# Side-chain replacements in a minibinder against an McjB domain protein

The target was a bacterial microcin J25-processing protein McjB C-terminal domain-containing protein.

Target sequence: MGPLRNVWRLPAADRALLFKTVLWLGATRFALWFLPLKVVRRLLARAARPTFGTRPTKERIAWAISVAQRVVPQATCLPQALVAEALLTRGGHPAELRIGVMKTARDRLLAHAWVESGGRIVVGERRALLRYTPLPPLPGARV

Starting minibinder: MRIRVREIRTPDGRRYYSAQVRDDDGRVFTLTPDELVELLDSPFPKEKAERIARRVLRRNGRKFSKSPVELVFDPV

The two are predicted to dock like this:
């Protein structure tokens, strides 16, 4: 019999979700180097088409992203939020992508992206989030 | 060539951010909100700034210079 896999003791659905999440996060990080954000969102929307199968809960999606970002190099907040939006949508959950900007103590700007579902932050929650100015539409911003 | 990011305060005290590309002729073109997010999120801001500047200039009919793009943040 095959040996038990330490990392692979996860239920099959969780393993499948984790592998998909790693793949999508890596592809999204890579695509964001070369493609405009709107194109990346369009591609993710196509990949997020529902397929027949187990629908993960919001909590399992958040877990999968938290693990996947540790193995995907430079998986910053934007690709995490984009993948979270796509996975939530694929799972039939409401998903709202939010972006905020904060000025640090060193007079630098940081952007943060997070995703809400049903009024709750699923991915991208941070204590400093209260200091971020949510982006109202910038000049020319349309959703 | 230069991308300048500015903080703008509305009369009611809210803040928002705008970024502009200035080409070598002194003409100014505004980044879309998506492009600002791409820039601020990027782990390689110099390289991203060049890609964004090229995109902005091309859609406005301007030639992109190969010179480095300088990223500048305005103080409040």
């Amino acid at each position: 019999m095959g040996p038990l896999r330490n990392v692979w003791r996860l239920p099959a659905a969780d393993r499948a979700l984790l592998f998909k999440t790693v793949l999508w996060l890596g592809a999204t990080r890579f695509a964001l180097w070369f493609l405009p954000l709107k194109v990346v969102r369009r591609l993710l929307a196509r990949a997020a088409r529902p397929t027949f199968g187990t629908r993960p809960t919001k909590e399992r999606i958040a877990w999968a992203i938290s693990v996947a970002q540790r193995v995907v190099p430079q998986a910053t907040c934007l690709p995490q939020a984009l993948v979270a939006e796509a996975l939530l949508t694929r799972g039939g959950h409401p998903a709202e992508l939010r972006i905020g900007v904060m000025k640090t103590a060193r007079d630098r700007l940081l952007a943060h992206a997070w995703v809400e579902s049903g009024g709750r932050i699923v991915v991208g929650e941070r204590r400093a989030l209260l200091r971020y100015t949510p982006l109202p539409p910038l000049p020319g911003a349309r959703v | 060539m230069r991308i300048r990011v500015r903080e703008i305060r509305t009369p009611d005290g809210r803040r928002y951010y705008s970024a502009q590309v200035r080409d070598d002729d002194g003409r100014v073109f505004t980044l879309t909100p998506d492009e600002l997010v791409e820039l601020l999120d990027s782990p390689f801001p110099k390289e991203k700034a060049e890609r964004i500047a090229r995109r902005v200039l091309r859609r406005n009919g301007r030639k992109f210079s190969k010179s480095p793009v300088e990223l500048v943040f305005d103080p409040v």

All structures here were modeled, so every effect on binding is a prediction rather than a measurement.

## p.Tyr16Phe and p.Asp41Tyr

The variant with p.Tyr16Phe and p.Asp41Tyr ranked far lower than the starting design. In the binder's first helix, Asp41 had formed a salt bridge with target Arg29 and hydrogen bonds to Thr76 and the Leu78 backbone, whereas binder Tyr16 had only grazed target Pro136. The variant could not be placed reliably on the target. A poor fit of tyrosine at position 41 is plausible, but neither replacement was tested alone.

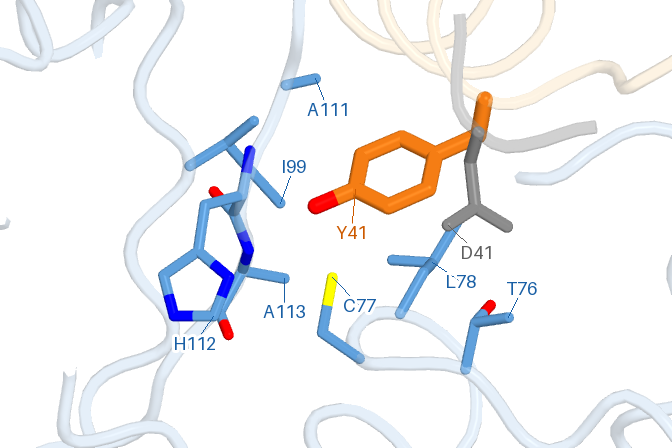
p.Asp41Tyr, with the old side chain in gray, the new one in orange and target residues, including Thr76, Leu78 and Ile99, in blue. Dashes in these pictures mark polar contacts in a single prediction; only those that persist from model to model count as bonds in the text.

## p.Leu36Phe and p.Glu38Trp

Predicted affinity decreased sharply with p.Leu36Phe and p.Glu38Trp. Both sit in the first helix, where Leu36 had made no stable target contact, while Glu38 had rested against target Pro36 and Leu37 and hydrogen-bonded to the Leu37 backbone. Tryptophan is much bulkier and cannot accept that bond, which may explain why no dependable complex emerged.

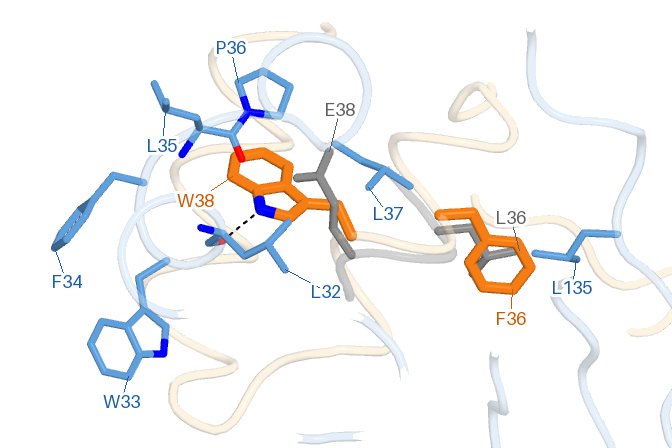
p.Glu38Trp and p.Leu36Phe, with target Pro36, Leu37 and Leu135.

## p.Arg15Trp and p.Asp34His

Together, p.Arg15Trp and p.Asp34His came out behind in the prediction. Binder position 15, on the second strand, only brushed target Thr133 with either side chain. In the first helix, His34 kept the aspartate's contact with target Leu37 and also reached Lys38, Leu138 and Pro139. These broader contacts did not explain the decline.

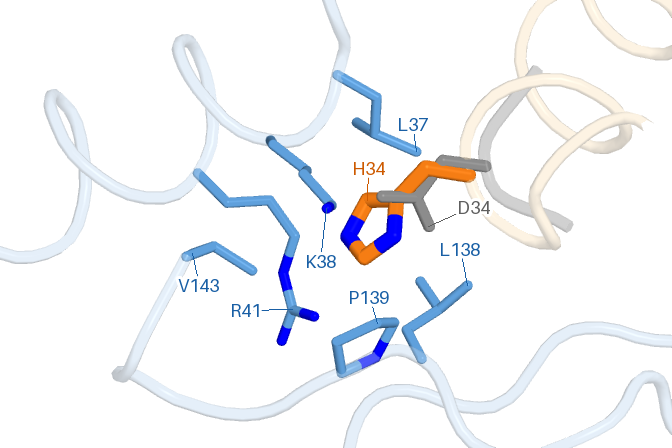
p.Asp34His, with target Leu37, Lys38, Leu138 and Pro139.

## p.Tyr16Asn and p.Tyr17His

With p.Tyr16Asn and p.Tyr17His in its second strand, the binder was predicted to bind more weakly. His17 lay against target Val101 and Leu109 as the tyrosine had, binder Asn16 stayed peripheral, and binder Leu36 gained contact with target Leu135. A smaller, more polar ring at position 17 may have suited its hydrophobic partners less well, or asparagine may have destabilized the strand.

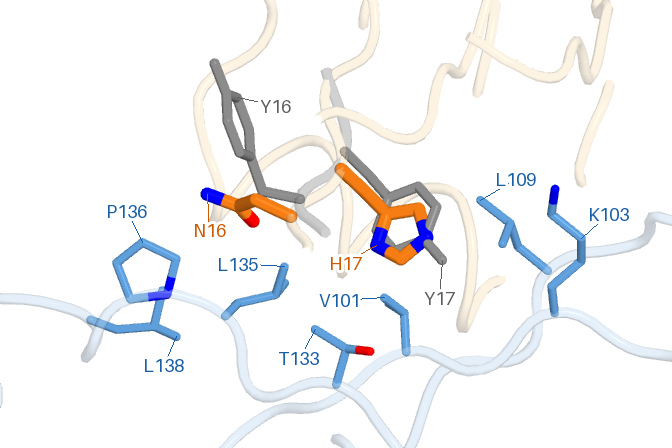
p.Tyr17His and p.Tyr16Asn, with target Val101, Leu109 and Pro136.

## p.Val5Phe and p.Pro43Phe

The pair p.Val5Phe and p.Pro43Phe was predicted to be neutral and was not kept. On the first strand, Phe5 met target Leu109 just as valine had. In the loop after the first helix, Phe43 retained target Gln74 and added Thr76. The binder's second strand also gained contacts with target Met102, Lys103 and Thr133, so a wider interface did not by itself raise the ranking.

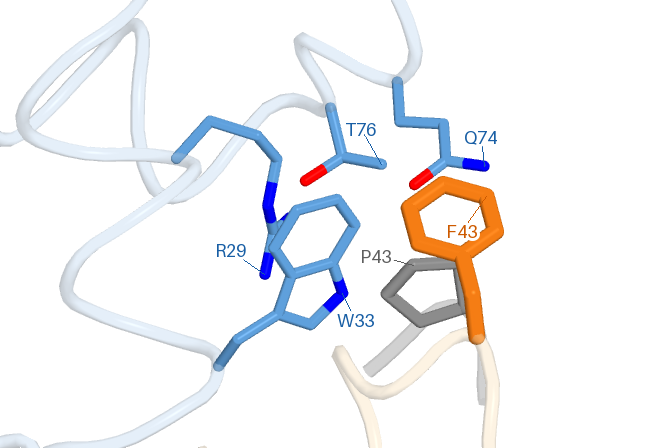
p.Pro43Phe, with target Gln74 and Thr76.

## p.Pro33Leu, p.Glu38Phe, p.Pro43Tyr and p.Arg55Met

Combining p.Pro33Leu, p.Glu38Phe, p.Pro43Tyr and p.Arg55Met left the variant far behind in the prediction, without a credible binding orientation. Previously, binder Pro33 had skimmed target Leu138, while binder Pro43 and Arg55 had contacted target Gln74 and Pro36, respectively. Phenylalanine cannot reproduce the hydrogen bond from Glu38 to the target backbone, although any of the replacements could have contributed.

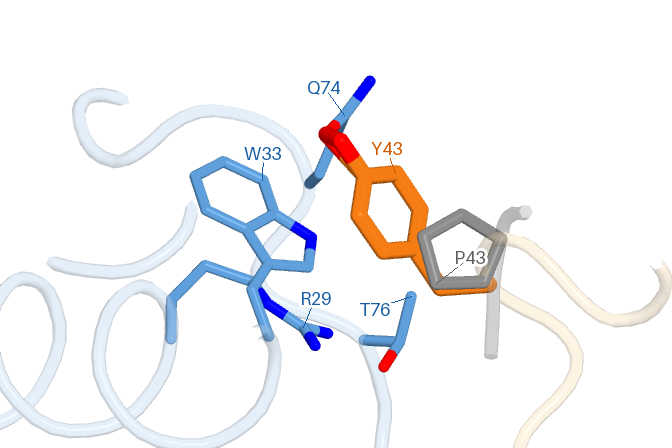
p.Pro43Tyr, with target Arg29, Trp33 and Gln74.

## p.Asp41Phe and p.Arg55Phe

Predicted affinity was essentially unchanged by p.Asp41Phe and p.Arg55Phe, so the starting design remained the running best. Binder Phe41 gave up the aspartate's polar bonds and settled into a largely hydrophobic patch of target Cys77, Leu78, Ile99, Ala111, His112 and Ala113. In the second helix, Phe55 lost the arginine's contact with target Pro36. A gain at one site may have canceled a loss at the other.

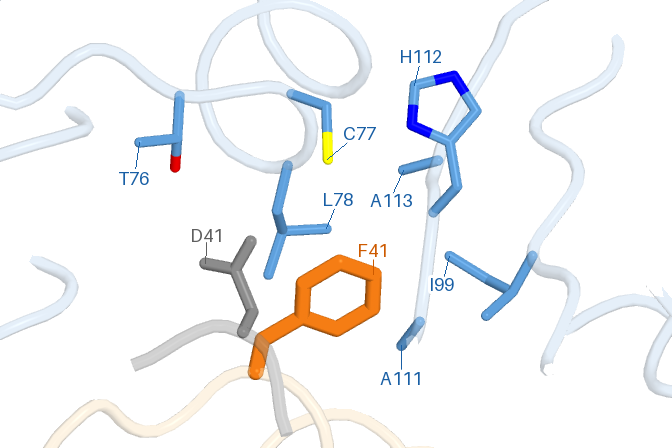
p.Asp41Phe, with target Leu78, Ile99, Ala111 and His112.

## p.Pro43Ser and p.Val76Pro

The variant carrying p.Pro43Ser and p.Val76Pro ranked lower, and its placement on the target was uncertain. Binder Pro43 had leaned on target Gln74, while the binder's terminal Val76 had no lasting target partner. Exchanging rigid proline for small, polar serine may have loosened the loop, though an effect of proline on the last strand could not be excluded.

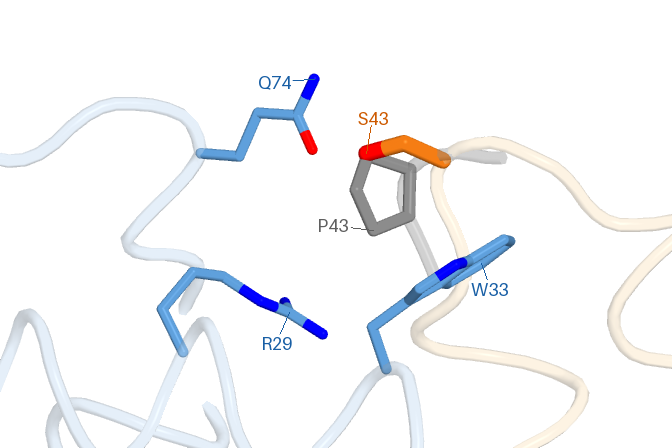
p.Pro43Ser, with target Arg29, Trp33 and Gln74.

## p.Tyr17Lys, p.Glu38Met, p.Leu40Phe and p.Pro43Asn

The set p.Tyr17Lys, p.Glu38Met, p.Leu40Phe and p.Pro43Asn was predicted to be strongly deleterious and yielded no trustworthy complex. Binder Tyr17 had covered target Val101 and Leu109, and binder Leu40 had covered target Val101 and Ala111. Adding charge and bulk there may have disrupted hydrophobic packing, but the binder also lost its Glu38 carboxylate and loop proline, so the cause stayed unresolved.

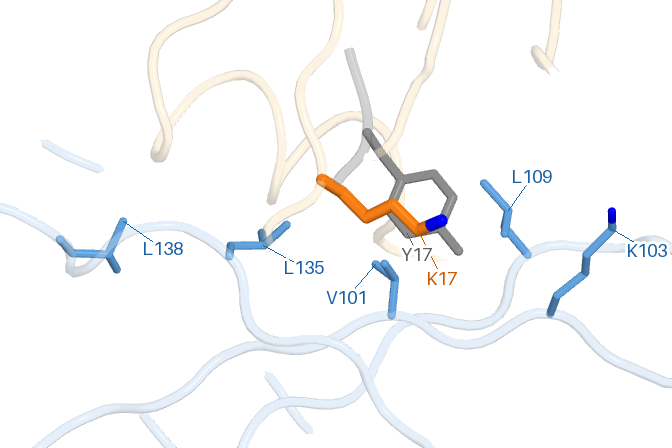
p.Tyr17Lys, with target Val101, Lys103 and Leu109.

## p.Arg6Leu and p.Asp41Phe

With p.Arg6Leu and p.Asp41Phe, the variant was predicted to bind more tightly and became the running best. First-strand position 6 had no stable target contact before or after. Binder Phe41 again occupied the patch around target Leu78 and Ile99. Binder Pro33 gained target Pro139, and binder Asp34 traded target Leu37 for Lys38 and a salt bridge with Arg41, while binder Val5 and Leu40 lost some packing.

The same contact changes had accompanied p.Asp41Phe with p.Arg55Phe. This suggests that hydrophobic packing at position 41 helped when Arg55 was retained, although Leu6 may have contributed through the binder's fold.

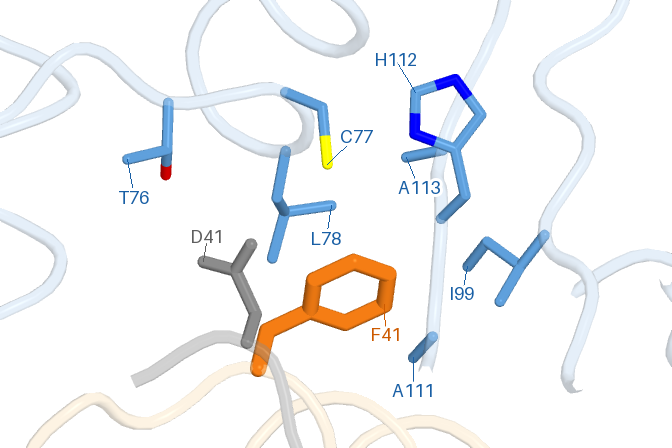
p.Asp41Phe, with target Cys77, Leu78, Ile99 and Ala113.

## p.Glu7Ser and p.Arg55Lys

Adding p.Glu7Ser and p.Arg55Lys to the new running best decreased predicted affinity. On the first strand, Ser7 lost the glutamate's marginal contact with target Lys103. Binder Lys55 preserved the positive charge but no longer rested on target Pro36, hinting that arginine's reach and flat end mattered. New packing elsewhere, on target Leu109, Leu135 and Pro136, apparently did not compensate.

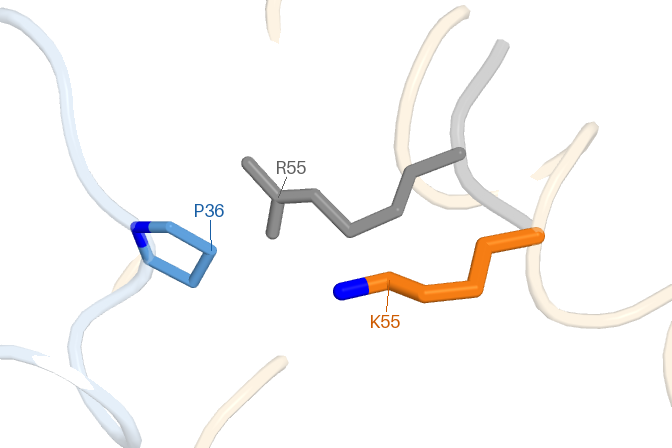
p.Arg55Lys, with target Pro36.

## p.Pro33Leu and p.Asp34Tyr

The neighboring replacements p.Pro33Leu and p.Asp34Tyr came out ahead in the prediction and were carried forward. Where proline had met target Pro139, binder Leu33 spread over target Leu135, Pro136 and Leu138. Binder Tyr34 surrendered the salt bridge but lay against target Leu37, Lys38, Arg41, Leu138 and Pro139, hydrogen-bonding to Arg41 and the Pro139 backbone. A ring tipped with a hydroxyl plausibly suited this mixed nonpolar and polar surface, though its effect was not separated from the leucine's.

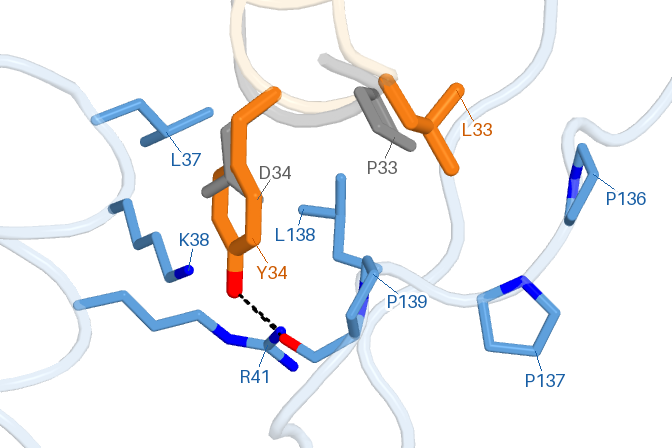
p.Asp34Tyr and p.Pro33Leu, with target Arg41, Pro136, Leu138 and Pro139.

## p.Val5Ile, p.Thr10Glu, p.Phe41Leu and p.Pro75Glu

Predicted affinity increased with p.Val5Ile, p.Thr10Glu, p.Phe41Leu and p.Pro75Glu, and all entered the running best. Binder Leu41 held on to target Leu78, Ile99, Ala111 and His112 while releasing Cys77 and Ala113. On the fourth strand, Glu75 turned a glancing contact with target Lys103 into a salt bridge, despite the nearby negative charge of target Asp107. Binder positions 5 and 10 still had little or no contact, and binder Phe44 gained packing on target Trp33. The salt bridge or an easier fit of leucine could underlie the gain, but neither was isolated.

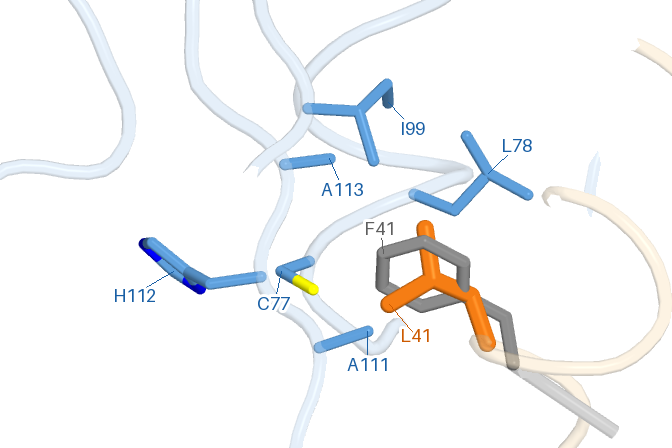
p.Phe41Leu, with target Leu78, Ile99, Ala111 and His112.

## p.Glu7Asp and p.Lys48Gly

The combination of p.Glu7Asp and p.Lys48Gly was predicted to be deleterious. Binder Glu7 had formed a salt bridge with target Lys103 in the running best, and the shorter aspartate lost it. In the second helix, glycine removed the hydrogen bond from Lys48 to the backbone of target Leu32. Both bonds probably depended on side-chain length, and glycine also tends to destabilize helices.

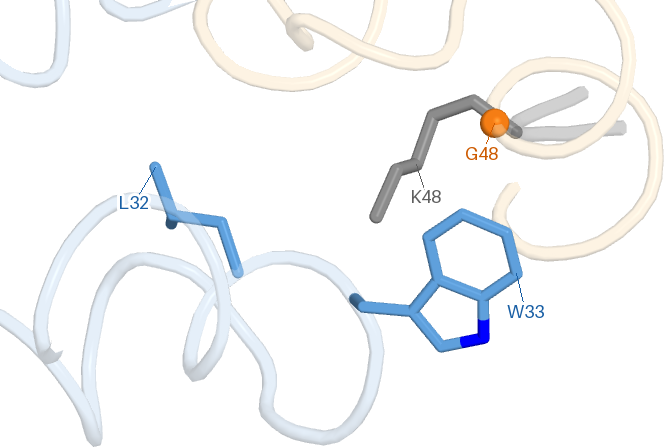
p.Lys48Gly, with target Leu32 and Trp33.

## p.Leu40Val, p.Pro43Glu, p.Arg55Tyr and p.Glu75Asp

A variant with p.Leu40Val, p.Pro43Glu, p.Arg55Tyr and p.Glu75Asp ranked lower than the running best. Binder position 40 switched from target Leu109 to Ala111, and binder Tyr55 lost target Pro36. Binder Glu43 formed a salt bridge with target Arg29, against which the proline had packed, and binder Asp75 kept the bridge to target Lys103. Lost packing or loop rigidity may have outweighed the added charge pair.

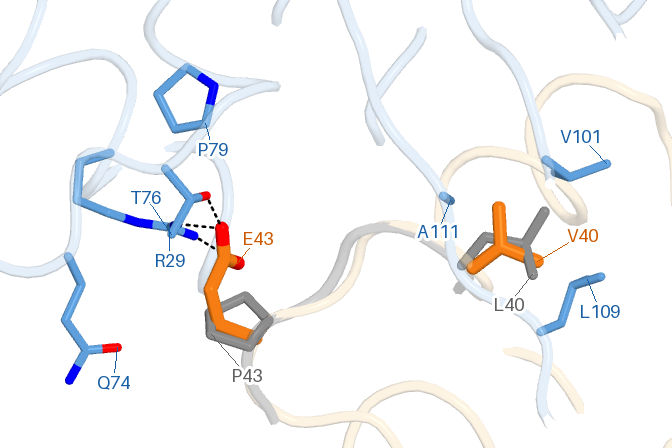
p.Leu40Val and p.Pro43Glu, with target Arg29, Leu109 and Ala111.

## p.Pro43Gln and p.Ser67Lys

After p.Pro43Gln and p.Ser67Lys, the binder was predicted to bind far more weakly. Of these loop residues, Pro43 had rested on target Arg29, while Ser67 had no consistent target contact. That makes losing the proline the likelier cause, but there was no reliable model of the complex to confirm it.

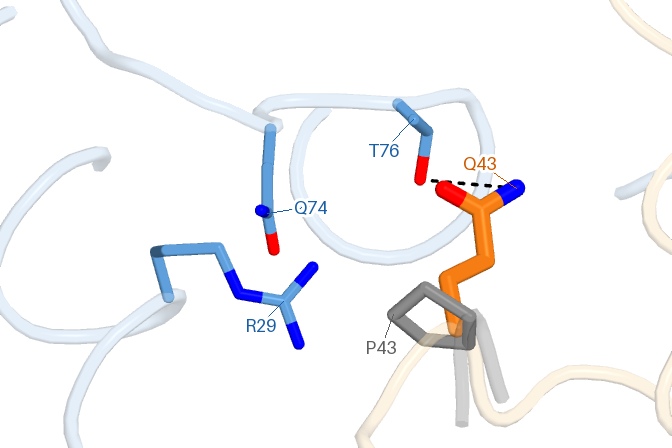
p.Pro43Gln, with target Arg29, Gln74 and Thr76.

## The resulting design

The overall best carried p.Val5Ile, p.Arg6Leu, p.Thr10Glu, p.Pro33Leu, p.Asp34Tyr, p.Asp41Leu (by way of phenylalanine) and p.Pro75Glu. It ranked far higher than the starting design, and its interface was modeled with confidence.

Final sequence: MRIRILEIREPDGRRYYSAQVRDDDGRVFTLTLYELVELLLSPFPKEKAERIARRVLRRNGRKFSKSPVELVFDEV

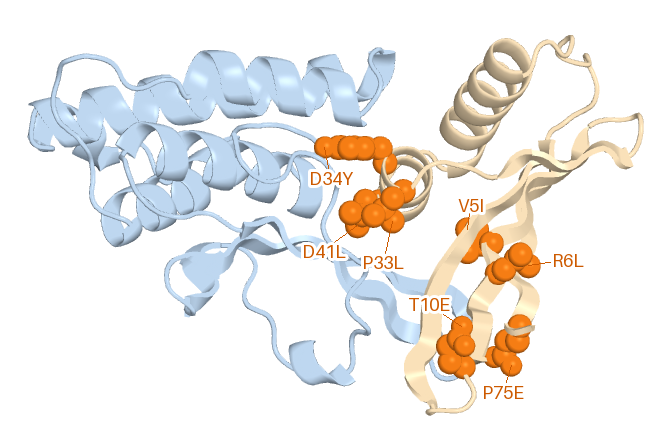
The final complex, with the target in pale blue, the binder in pale orange and side chains that differ from the start as orange spheres.

## What the predictions favor

The binder's first helix carried much of the interface. The predictions favored designs with leucine at position 33 against target Pro136 and Leu138, tyrosine at 34 bonding to target Arg41 and Pro139, and leucine or phenylalanine at 41 against target Leu78 and Ile99. Binder Val37 and Leu40 completed this nonpolar face, while binder Glu38 engaged the backbone of target Leu37.

Around that helix, the favored binder kept aromatic Tyr17 and Phe73 over target Val101 and Leu109, and placed glutamates at 7 and 75 beside target Lys103. Its long Lys48 and Arg55 side chains reached target Leu32 and Pro36, and its loop residues Pro43 and Phe44 rested on target Arg29 and Trp33.

The predictions argued against hydrophobic replacements for Glu38, polar replacements for Pro43, tyrosine at 41, shorter side chains at 7 and 48, and replacing Tyr17 or Arg55. Because every variant combined replacements, each of these single-position preferences remains an inference.